How does a protein grip a surface that offers so little to hold? This site is mostly helical, with small alanines lying among charged lysines and glutamates, and histidines, cysteines and a methionine at one end. A binder must cover the nonpolar parts while compensating the polar groups for any water it displaces.

The target is a heavy-metal-associated domain-containing protein from Blautia sp.: NKTLVKVTVNVEGMMCGHCEAHVNKAIQAAFGAEDVVSSHENGTTVFSVPEKVDEAKVEEVIKEAGYEFKGITQE

The starting binder is a nanobody: EVQLVESGGGLVQAGGSLRLSCAASGFTVSRQFMYWYRQAPGKEREWVAAIFPRGRTSYADSVKGRFTISRDNSKNTVYLQMNSLKPEDTAVYYCNVLIMYSKRSAADYWGQGTQVTVSS

Structure prediction before any mutation:
């Protein structure tokens, strides 16, 4: 089986479930990910992709949605 | 009042083309992530394409190379050009925007949809 890359983004500025949905839709559209989970309580957005993503592109998407990019890890 | 009105659907033979329009009012399309979704009978609604505030576009794998999303900001309208249509593209197509009014207030707006039917 193909091994997926787990991407964890640290995001500030999400305050509720509406913000989570907003970020989920943007990330899904940017990278084709269907399993995007954002948590305003944890300050994270997590998704899986078949190959590592361009981290600068992730930052741009987060900023375009109106939130603060604070870091990223890809494993 | 926010409204999204889709048009341009119809019956077309496989291999044909259609152009869908989404006329928006009550907000500025260039300031929002704008989406097209579709829903075939008995299936879940699925994402098709997006155009980002800064103009970047993105597509589901099933439509890449065949569909093009665009917008005309002077008409506050988003388009979906659909080429090389296949029977599996048959669905109701929806224009969608999620508008954040504040950190605690948002609304997810959907048009009524336009039917696209592709015959073999």
């Amino acid at each position: 089986n193909k091994t997926l890359v787990k991407v964890t983004v640290n995001v500030e500025g999400m305050m509720c479930g509406h913000c989570e949905a907003h970020v989920n839709k943007a990330i899904q559209a940017a990278f084709g990910a269907e399993d995007v989970v954002s948590s305003h309580e944890n300050g994270t957005t997590v998704f899986s992709v078949p190959e590592k993503v361009d981290e600068a592109k992730v930052e741009e998407v987060i900023k375009e949605a109106g939130y603060e990019f604070k870091g990223i890890t890809q494993e | 009042e926010v409204q999204l009105v889709e048009s341009g659907g119809g019956l077309v033979q496989a291999g044909g083309s259609l152009r869908l329009s989404c006329a928006a009012s009550g907000f500025t399309v260039s300031r929002q992530f704008m989406y097209w979704y579709r829903q075939a009978p008995g299936k879940e609604r699925e994402w098709v394409a997006a155009i980002f505030p800064r103009g970047r576009t993105s597509y589901a794998d099933s439509v890449k190379g065949r569909f093009t999303i665009s917008r005309d900001n002077s008409k506050n309208t988003v388009y979906l050009q659909m080429n090389s249509l296949k029977p599996e593209d048959t669905a109701v197509y929806y224009c969608n925007v999620l508008i954040m009014y504040s950190k605690r207030s948002a609304a997810d707006y959907w048009g009524q949809g336009t039917q696209v039917t592709v015959s073999s």

Numbering runs sequentially along each chain, not by an antibody scheme. Every structure and binding outcome here is computed, and none is measured. Substitutions are in the binder, and each variant is compared with the template, the best design so far.

## Variant 1: R54K/A106T

In CDR2, R54 lies against target E64 and hydrogen-bonds to it through the backbone. In CDR3, A106 touches target H18. Is R54K/A106T a worse binder than the template?

Prediction: Yes, far worse. K54 keeps the E64 contacts and T106 adds a hydrogen bond to H18, so the contacts do not explain the loss.

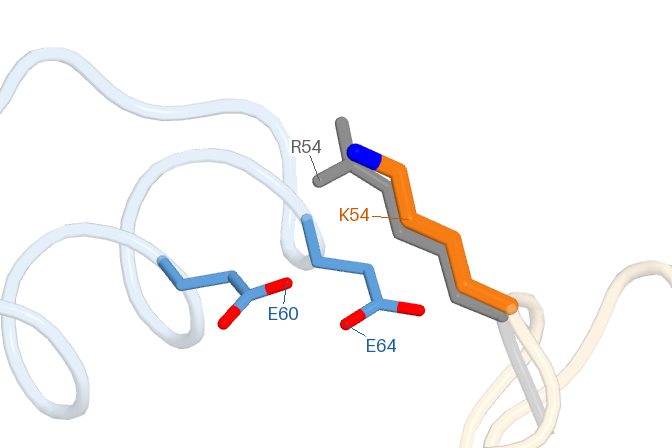
R54K near target E60 and E64, with the old side chain gray, the new one orange and target residues blue. Dashes in these pictures mark polar contacts in a single prediction; some don't hold up in repeat predictions, and the text doesn't count them.

## Variant 2: F33Y/F52L

F33 in CDR1 covers target A26, E64 and A65, while F52 in CDR2 covers target A29, A30, V61 and E64. Should F33Y/F52L count as a gain of binding?

Prediction: No, it loses binding heavily. No reliable pose emerges. An added hydroxyl or a lost ring could each disturb the fit over these alanines.

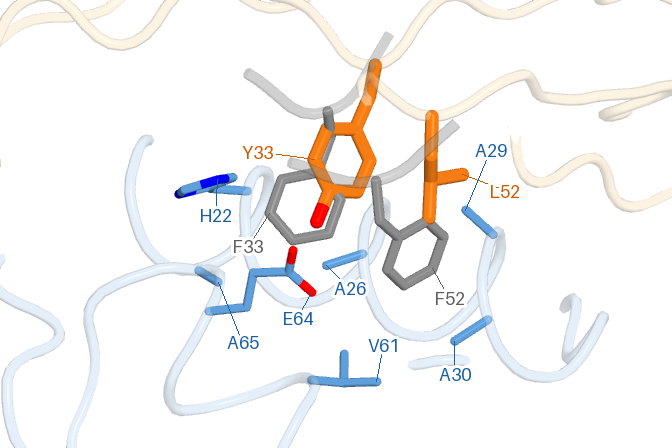
F33Y/F52L beside target A26, A29, A30, V61, E64 and A65.

## Variant 3: R56Y/A106L

R56 in CDR2 touches target K57 and forms a salt bridge with target E60; A106 meets target H18. How does R56Y/A106L change engagement?

Prediction: It weakens engagement. Y56 finds no stable partner. L106 reaches target H18, C19 and H22, but binder Y35, L98 and M100 lose contacts, suggesting that the leucine crowds the interface.

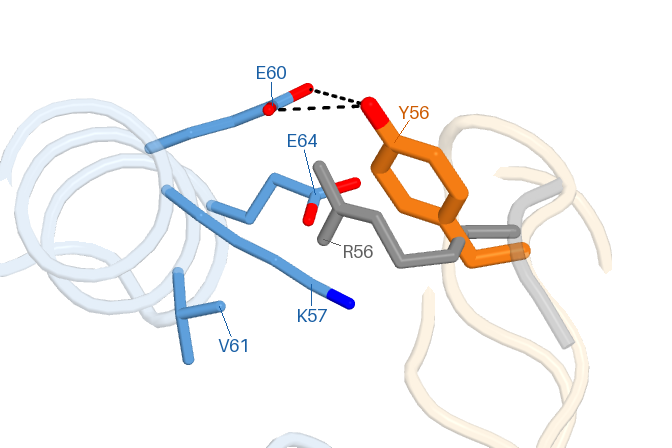
R56Y near target K57, E60, V61 and E64.

## Variant 4: S105T/D108F

In CDR3, S105 grazes target H18, and D108 forms a salt bridge with target K25. Does S105T/D108F weaken binding?

Prediction: Yes, greatly. T105 makes no lasting contact, and F108 rests on target A21 and K25. Nonpolar packing may be a poor exchange for the lysine's charge partner.

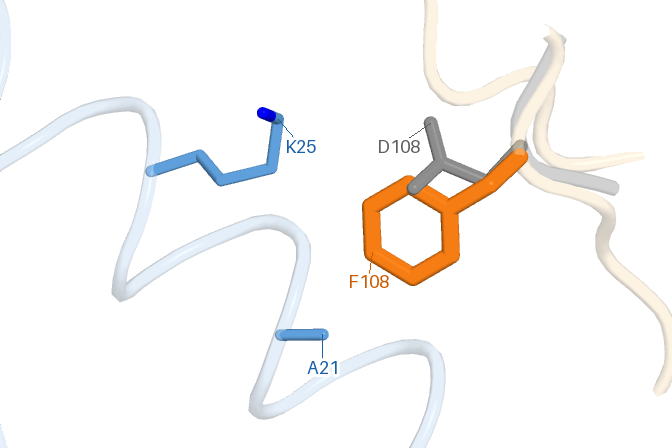
D108F beside target A21 and K25.

## Variant 5: S58T/R104Y

S58 in CDR2 hydrogen-bonds to the backbone of target A29, and R104 in CDR3 brushes target M15, C16 and H18. Does S58T/R104Y tend to improve binding or spoil it?

Prediction: It tends to improve it, and becomes the template. T58 keeps the hydrogen bond, and Y104 settles against M15, plausibly because a ring suits methionine's nonpolar side chain. Either substitution may be responsible. The gain comes although binder F52 leaves target V61 and binder R56 loses its bridge to E60.

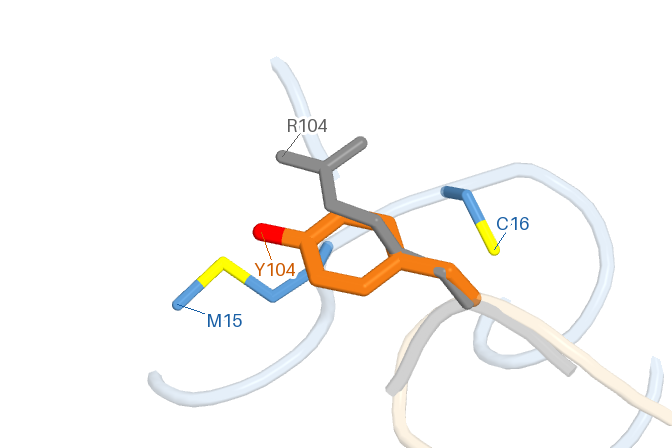
R104Y beside target M15 and C16.

## Variant 6: R54L/Y104E

R54 contacts target E64, and the new Y104 lies on target M15. Is R54L/Y104E worse at binding than the template?

Prediction: Yes, it is worse. L54 preserves the E64 contacts, but E104 only skims target C16 and H18. Uncovering M15 is a likely cost, even though the V61 contact and E60 bridge return.

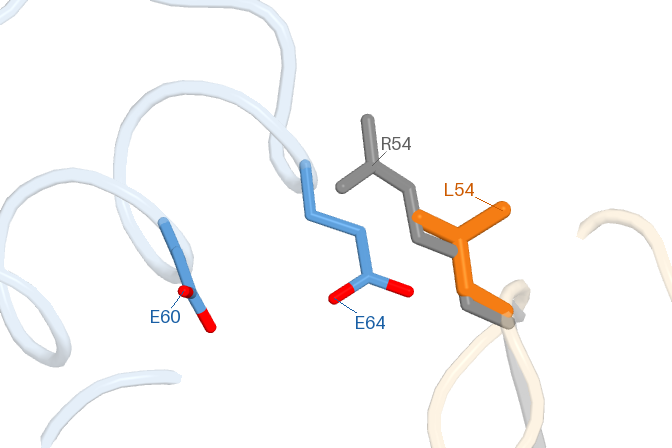
R54L near target E60 and E64.

## Variant 7: K103R/S105Y

K103 in CDR3 rests on target M15, while S105 scarcely reaches target H18. Is K103R/S105Y a gain-of-binding variant?

Prediction: No, binding is about neutral, and the template stays. R103 keeps M15 and adds a hydrogen bond to the backbone of target G13, while Y105 remains peripheral. An extra bond at an exposed edge may merely replace one to water.

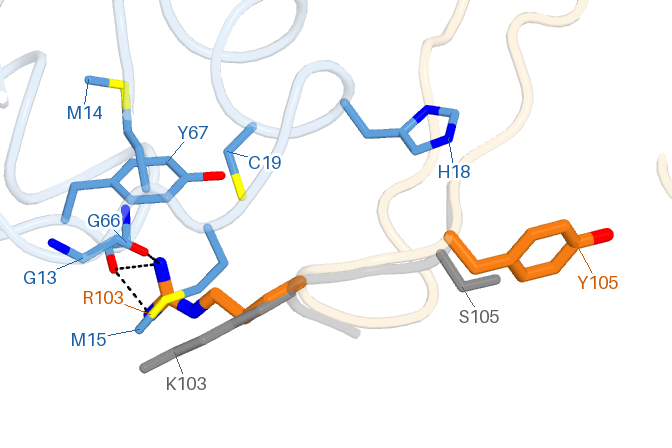
K103R/S105Y near target G13, M15, H18 and Y67.

## Variant 8: Y35N/Y104T

In the template, Y35 of CDR1 lies against target K25 and A29 and hydrogen-bonds to the backbone of target A26. Y104 covers target M15. What does Y35N/Y104T do to engagement?

Prediction: It weakens engagement sharply. The binder cannot be placed with confidence. Both replacements are probably too short to fill the space the rings occupy.

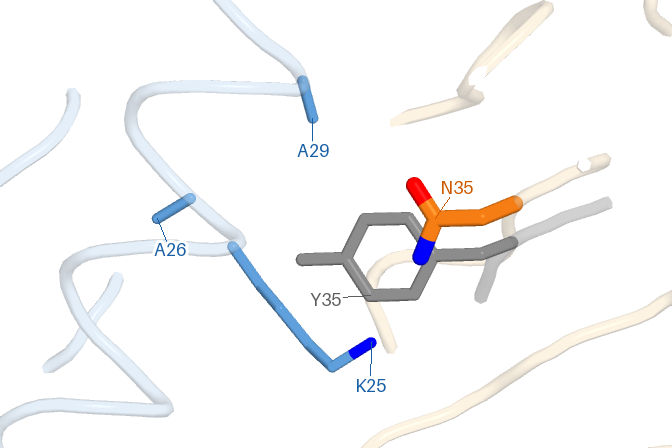
Y35N beside target K25, A26 and A29.

## Variant 9: N96L/K103R

N96 in CDR3 hydrogen-bonds to target K25, and K103 touches target M15. Does N96L/K103R weaken binding?

Prediction: Yes, by a wide margin. R103 still touches M15, while L96 meets K25 without a hydrogen bond, and binder Y35 and M100 lose contacts. Since K103R is tolerated in variant 7, suspicion falls on N96L, which takes a polar partner from the lysine.

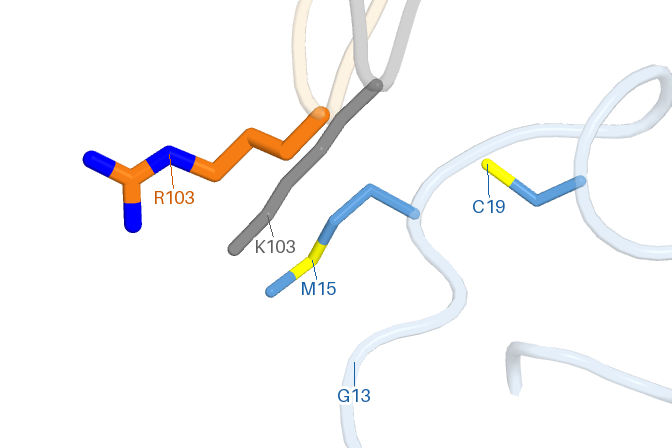
K103R near target G13, M15 and C19.

## Variant 10: Y35S/A50M

Y35 engages target K25, A26 and A29, and A50 in CDR2 sits at the fringe of A29. Will Y35S/A50M improve binding or spoil it?

Prediction: It spoils it severely. No trustworthy pose appears. Serine presumably leaves a gap that the longer methionine cannot repair, or M50 itself gets in the way.

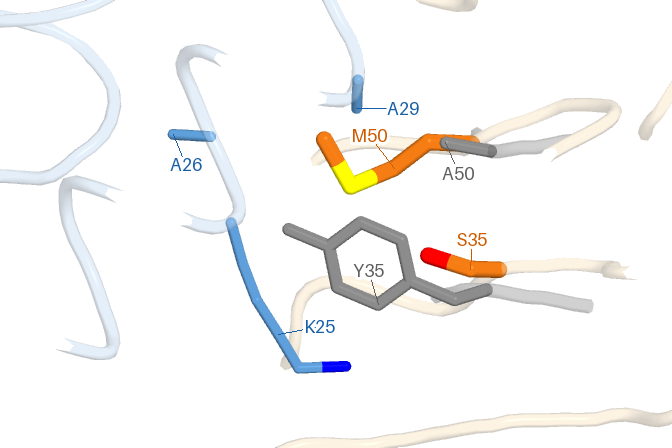
Y35S/A50M beside target K25, A26 and A29.

## Variant 11: Y35H/S105N

Y35 spans target K25, A26 and A29, whereas S105 hardly meets target H18. Does Y35H/S105N bind worse than the template?

Prediction: Yes, much worse. The binder's placement is uncertain. Histidine offers a ring and hydrogen-bonding atoms, but probably lacks tyrosine's reach to the A26 backbone.

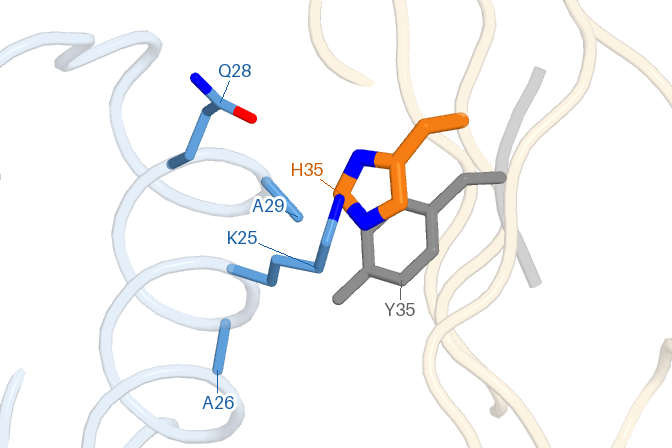
Y35H near target K25, A26, Q28 and A29.

## Variant 12: F52H/L98M

F52 covers target A29, A30 and E64, and L98 in CDR3 nestles among target A21, H22 and K25. Should we expect F52H/L98M to gain binding?

Prediction: No, it loses a great deal. There is no dependable pose to inspect. A polar ring may suit the alanines poorly, and flexible methionine may fit less snugly than branched leucine.

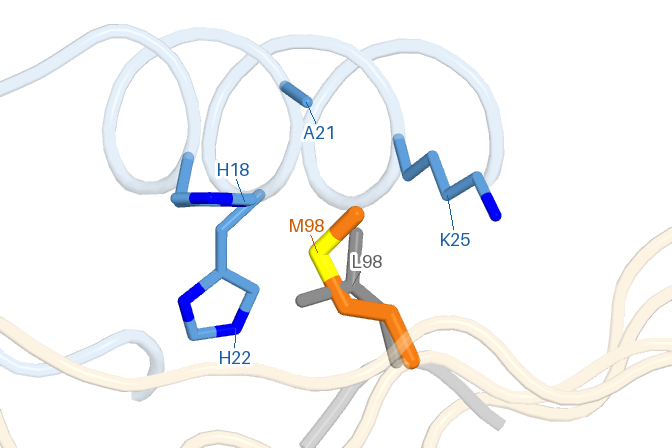
L98M among target H18, A21, H22 and K25.

## Variant 13: P53V/S105D

P53 in CDR2 leans on target E64, and S105 grazes target H18. How does P53V/S105D alter engagement?

Prediction: It weakens engagement. V53 keeps the contact and adds a backbone hydrogen bond to E64, while D105 has no consistent partner. Binder D108 regains a bridge to target K25 that the template lacks, but binder Y35 loses its bond to target A26. Proline's rigidity may help position the binder.

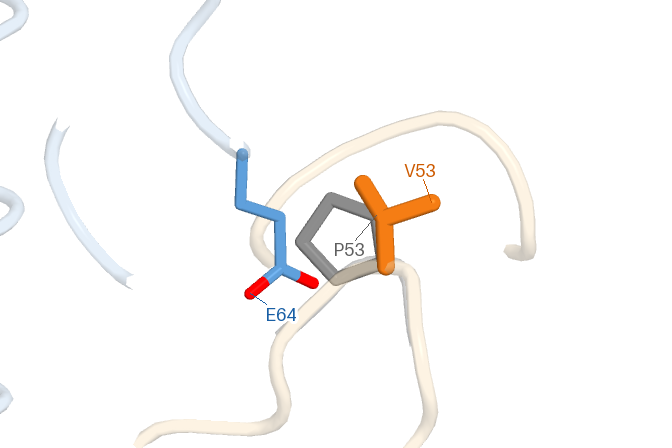
P53V beside target E64.

## Variant 14: T58W/A106Q

T58 hydrogen-bonds to the backbone of target A29, and A106 sits against target H18. Does T58W/A106Q weaken binding?

Prediction: Yes, drastically. The model finds no convincing arrangement. Both substitutions add bulk where small residues approach the target closely, so crowding is plausible.

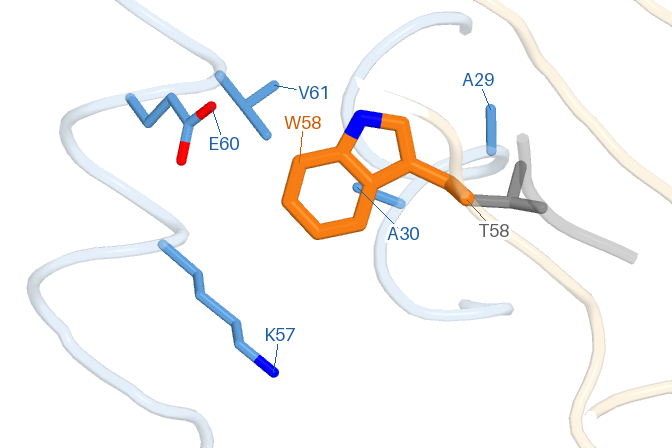
T58W near target A29, A30, K57, E60 and V61.

## Variant 15: T58Q/K103T

T58 bonds to the backbone of target A29, and K103 lies along target M15. Does T58Q/K103T help or harm binding?

Prediction: It harms it greatly. T103 retains M15, but Q58 trades the hydrogen bond for contact with target A30. Binder Y35 and framework Y37 also lose hydrogen bonds, to target A26 and K25 respectively. Salt bridges return at target E60 and K25, yet apparently cannot compensate.

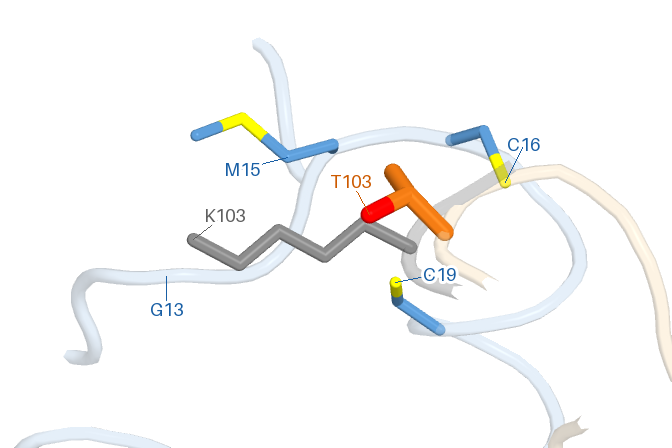
K103T near target G13, M15, C16 and C19.

## Variant 16: Y35F/S105D

Y35 touches target K25 and A29 and bonds to the A26 backbone; S105 is marginal at target H18. Is Y35F/S105D a poorer binder than the template?

Prediction: Yes, far poorer. F35 keeps only K25, and D105 has no stable contact. Variant 13 shares S105D and suffers less, which suggests that tyrosine's hydroxyl matters as well as its ring.

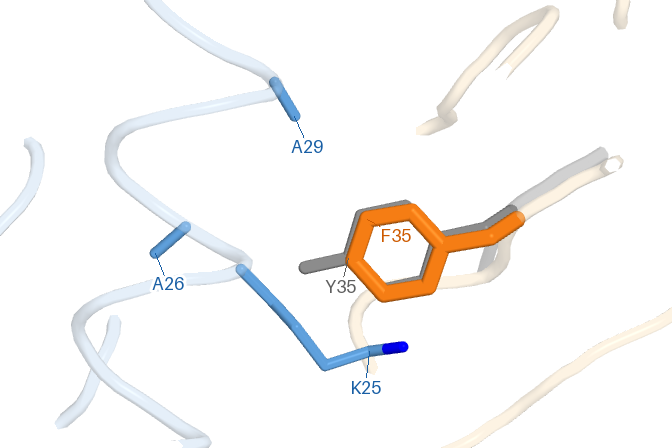
Y35F beside target K25, A26 and A29.

## Variant 17: R56E/A106G

In the template, R56 only brushes target K57 and V61, and A106 rests on target H18. Should R56E/A106G count as a gain of binding?

Prediction: Yes, it gains binding and becomes the template. E56 forms a salt bridge with K57, replacing like charges with opposite ones. G106 hydrogen-bonds to H18 through its backbone, perhaps because losing the methyl allows a closer approach. Framework W47 gains contact with target Q28, while binder Y35 leaves target A29. The credit cannot be divided between the substitutions.

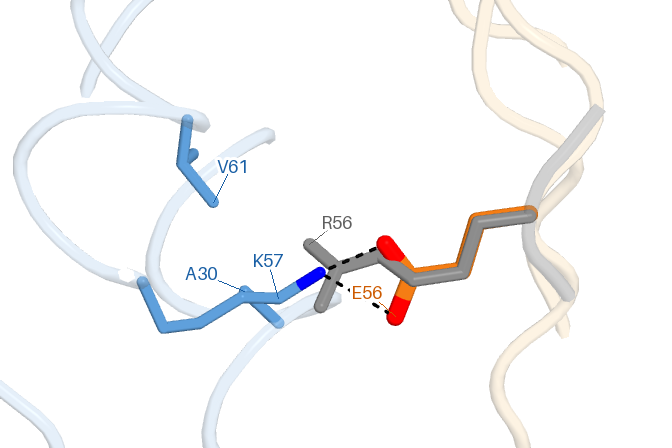
R56E near target A30, K57 and V61.

## Variant 18: N96Q/M100Q

N96 hydrogen-bonds to target K25, and M100 in CDR3 fits against target H18, C19 and H22. How does N96Q/M100Q affect engagement?

Prediction: It weakens engagement greatly. Q96 keeps only a glancing contact with K25, and Q100 exchanges methionine's packing for a hydrogen bond to target Y67. The longer amide at 96 probably misses the needed geometry, while the one at 100 may be too polar.

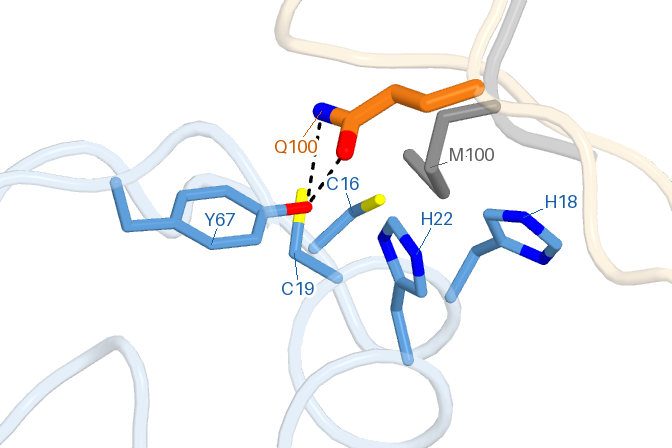
M100Q near target C16, H18, C19, H22 and Y67.

## Variant 19: T58E/A107G

T58 now both touches target A29 and bonds to its backbone, while A107 in CDR3 skims target H18. Does T58E/A107G weaken binding?

Prediction: Yes, it does. G107 remains marginal. E58 contacts target A29 and A30 and bridges to target K57, but the backbone bond disappears, as does binder W47's contact with Q28. With binder E56 nearby, another acid may add too little to repay those losses.

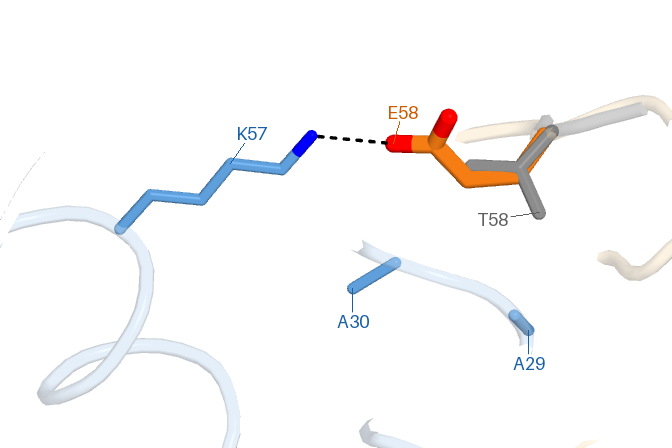
T58E near target A29, A30 and K57.

## The resulting design

The best design is variant 17, which carries S58T/R104Y and R56E/A106G. It has a confidently modelled interface and is predicted to bind far better than the start.

Its sequence is: EVQLVESGGGLVQAGGSLRLSCAASGFTVSRQFMYWYRQAPGKEREWVAAIFPRGETTYADSVKGRFTISRDNSKNTVYLQMNSLKPEDTAVYYCNVLIMYSKYSGADYWGQGTQVTVSS

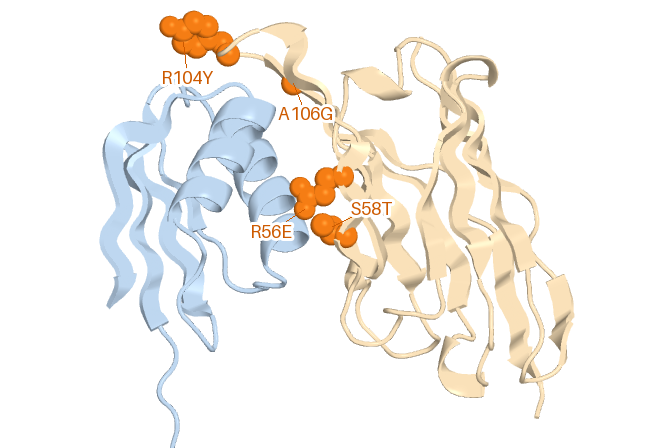
The final complex, with the target pale blue, the binder pale orange and side chains that differ from the start as orange spheres.

## What does this target want?

Because substitutions come in pairs, each positional preference is an inference. The predictions favor aromatic cover for the target's alanine-rich helices, supplied by binder F33, Y35, W47 and F52. Position 35 has the most consistent evidence: every variant replacing its tyrosine is predicted to bind far worse, even with phenylalanine.

They also favor precisely placed polar groups. Binder Y35 and T58 bond to the target backbone at A26 and A29, binder Y37 and N96 serve target K25, and an acid at 56 answers target K57. Binder P53 and R54 are best retained against target E64.

In CDR3, the models prefer nonpolar L98 and M100 along the helix bearing target H18 and H22, a long side chain at 103 and tyrosine at 104 against target M15, and glycine at 106 beside H18.

The predictions argue against bulk at 58 or 106, replacing the interface rings, and removing or lengthening the amide at 96. A new hydrogen bond or salt bridge is no guarantee of better predicted binding, particularly when it displaces a contact that already fits.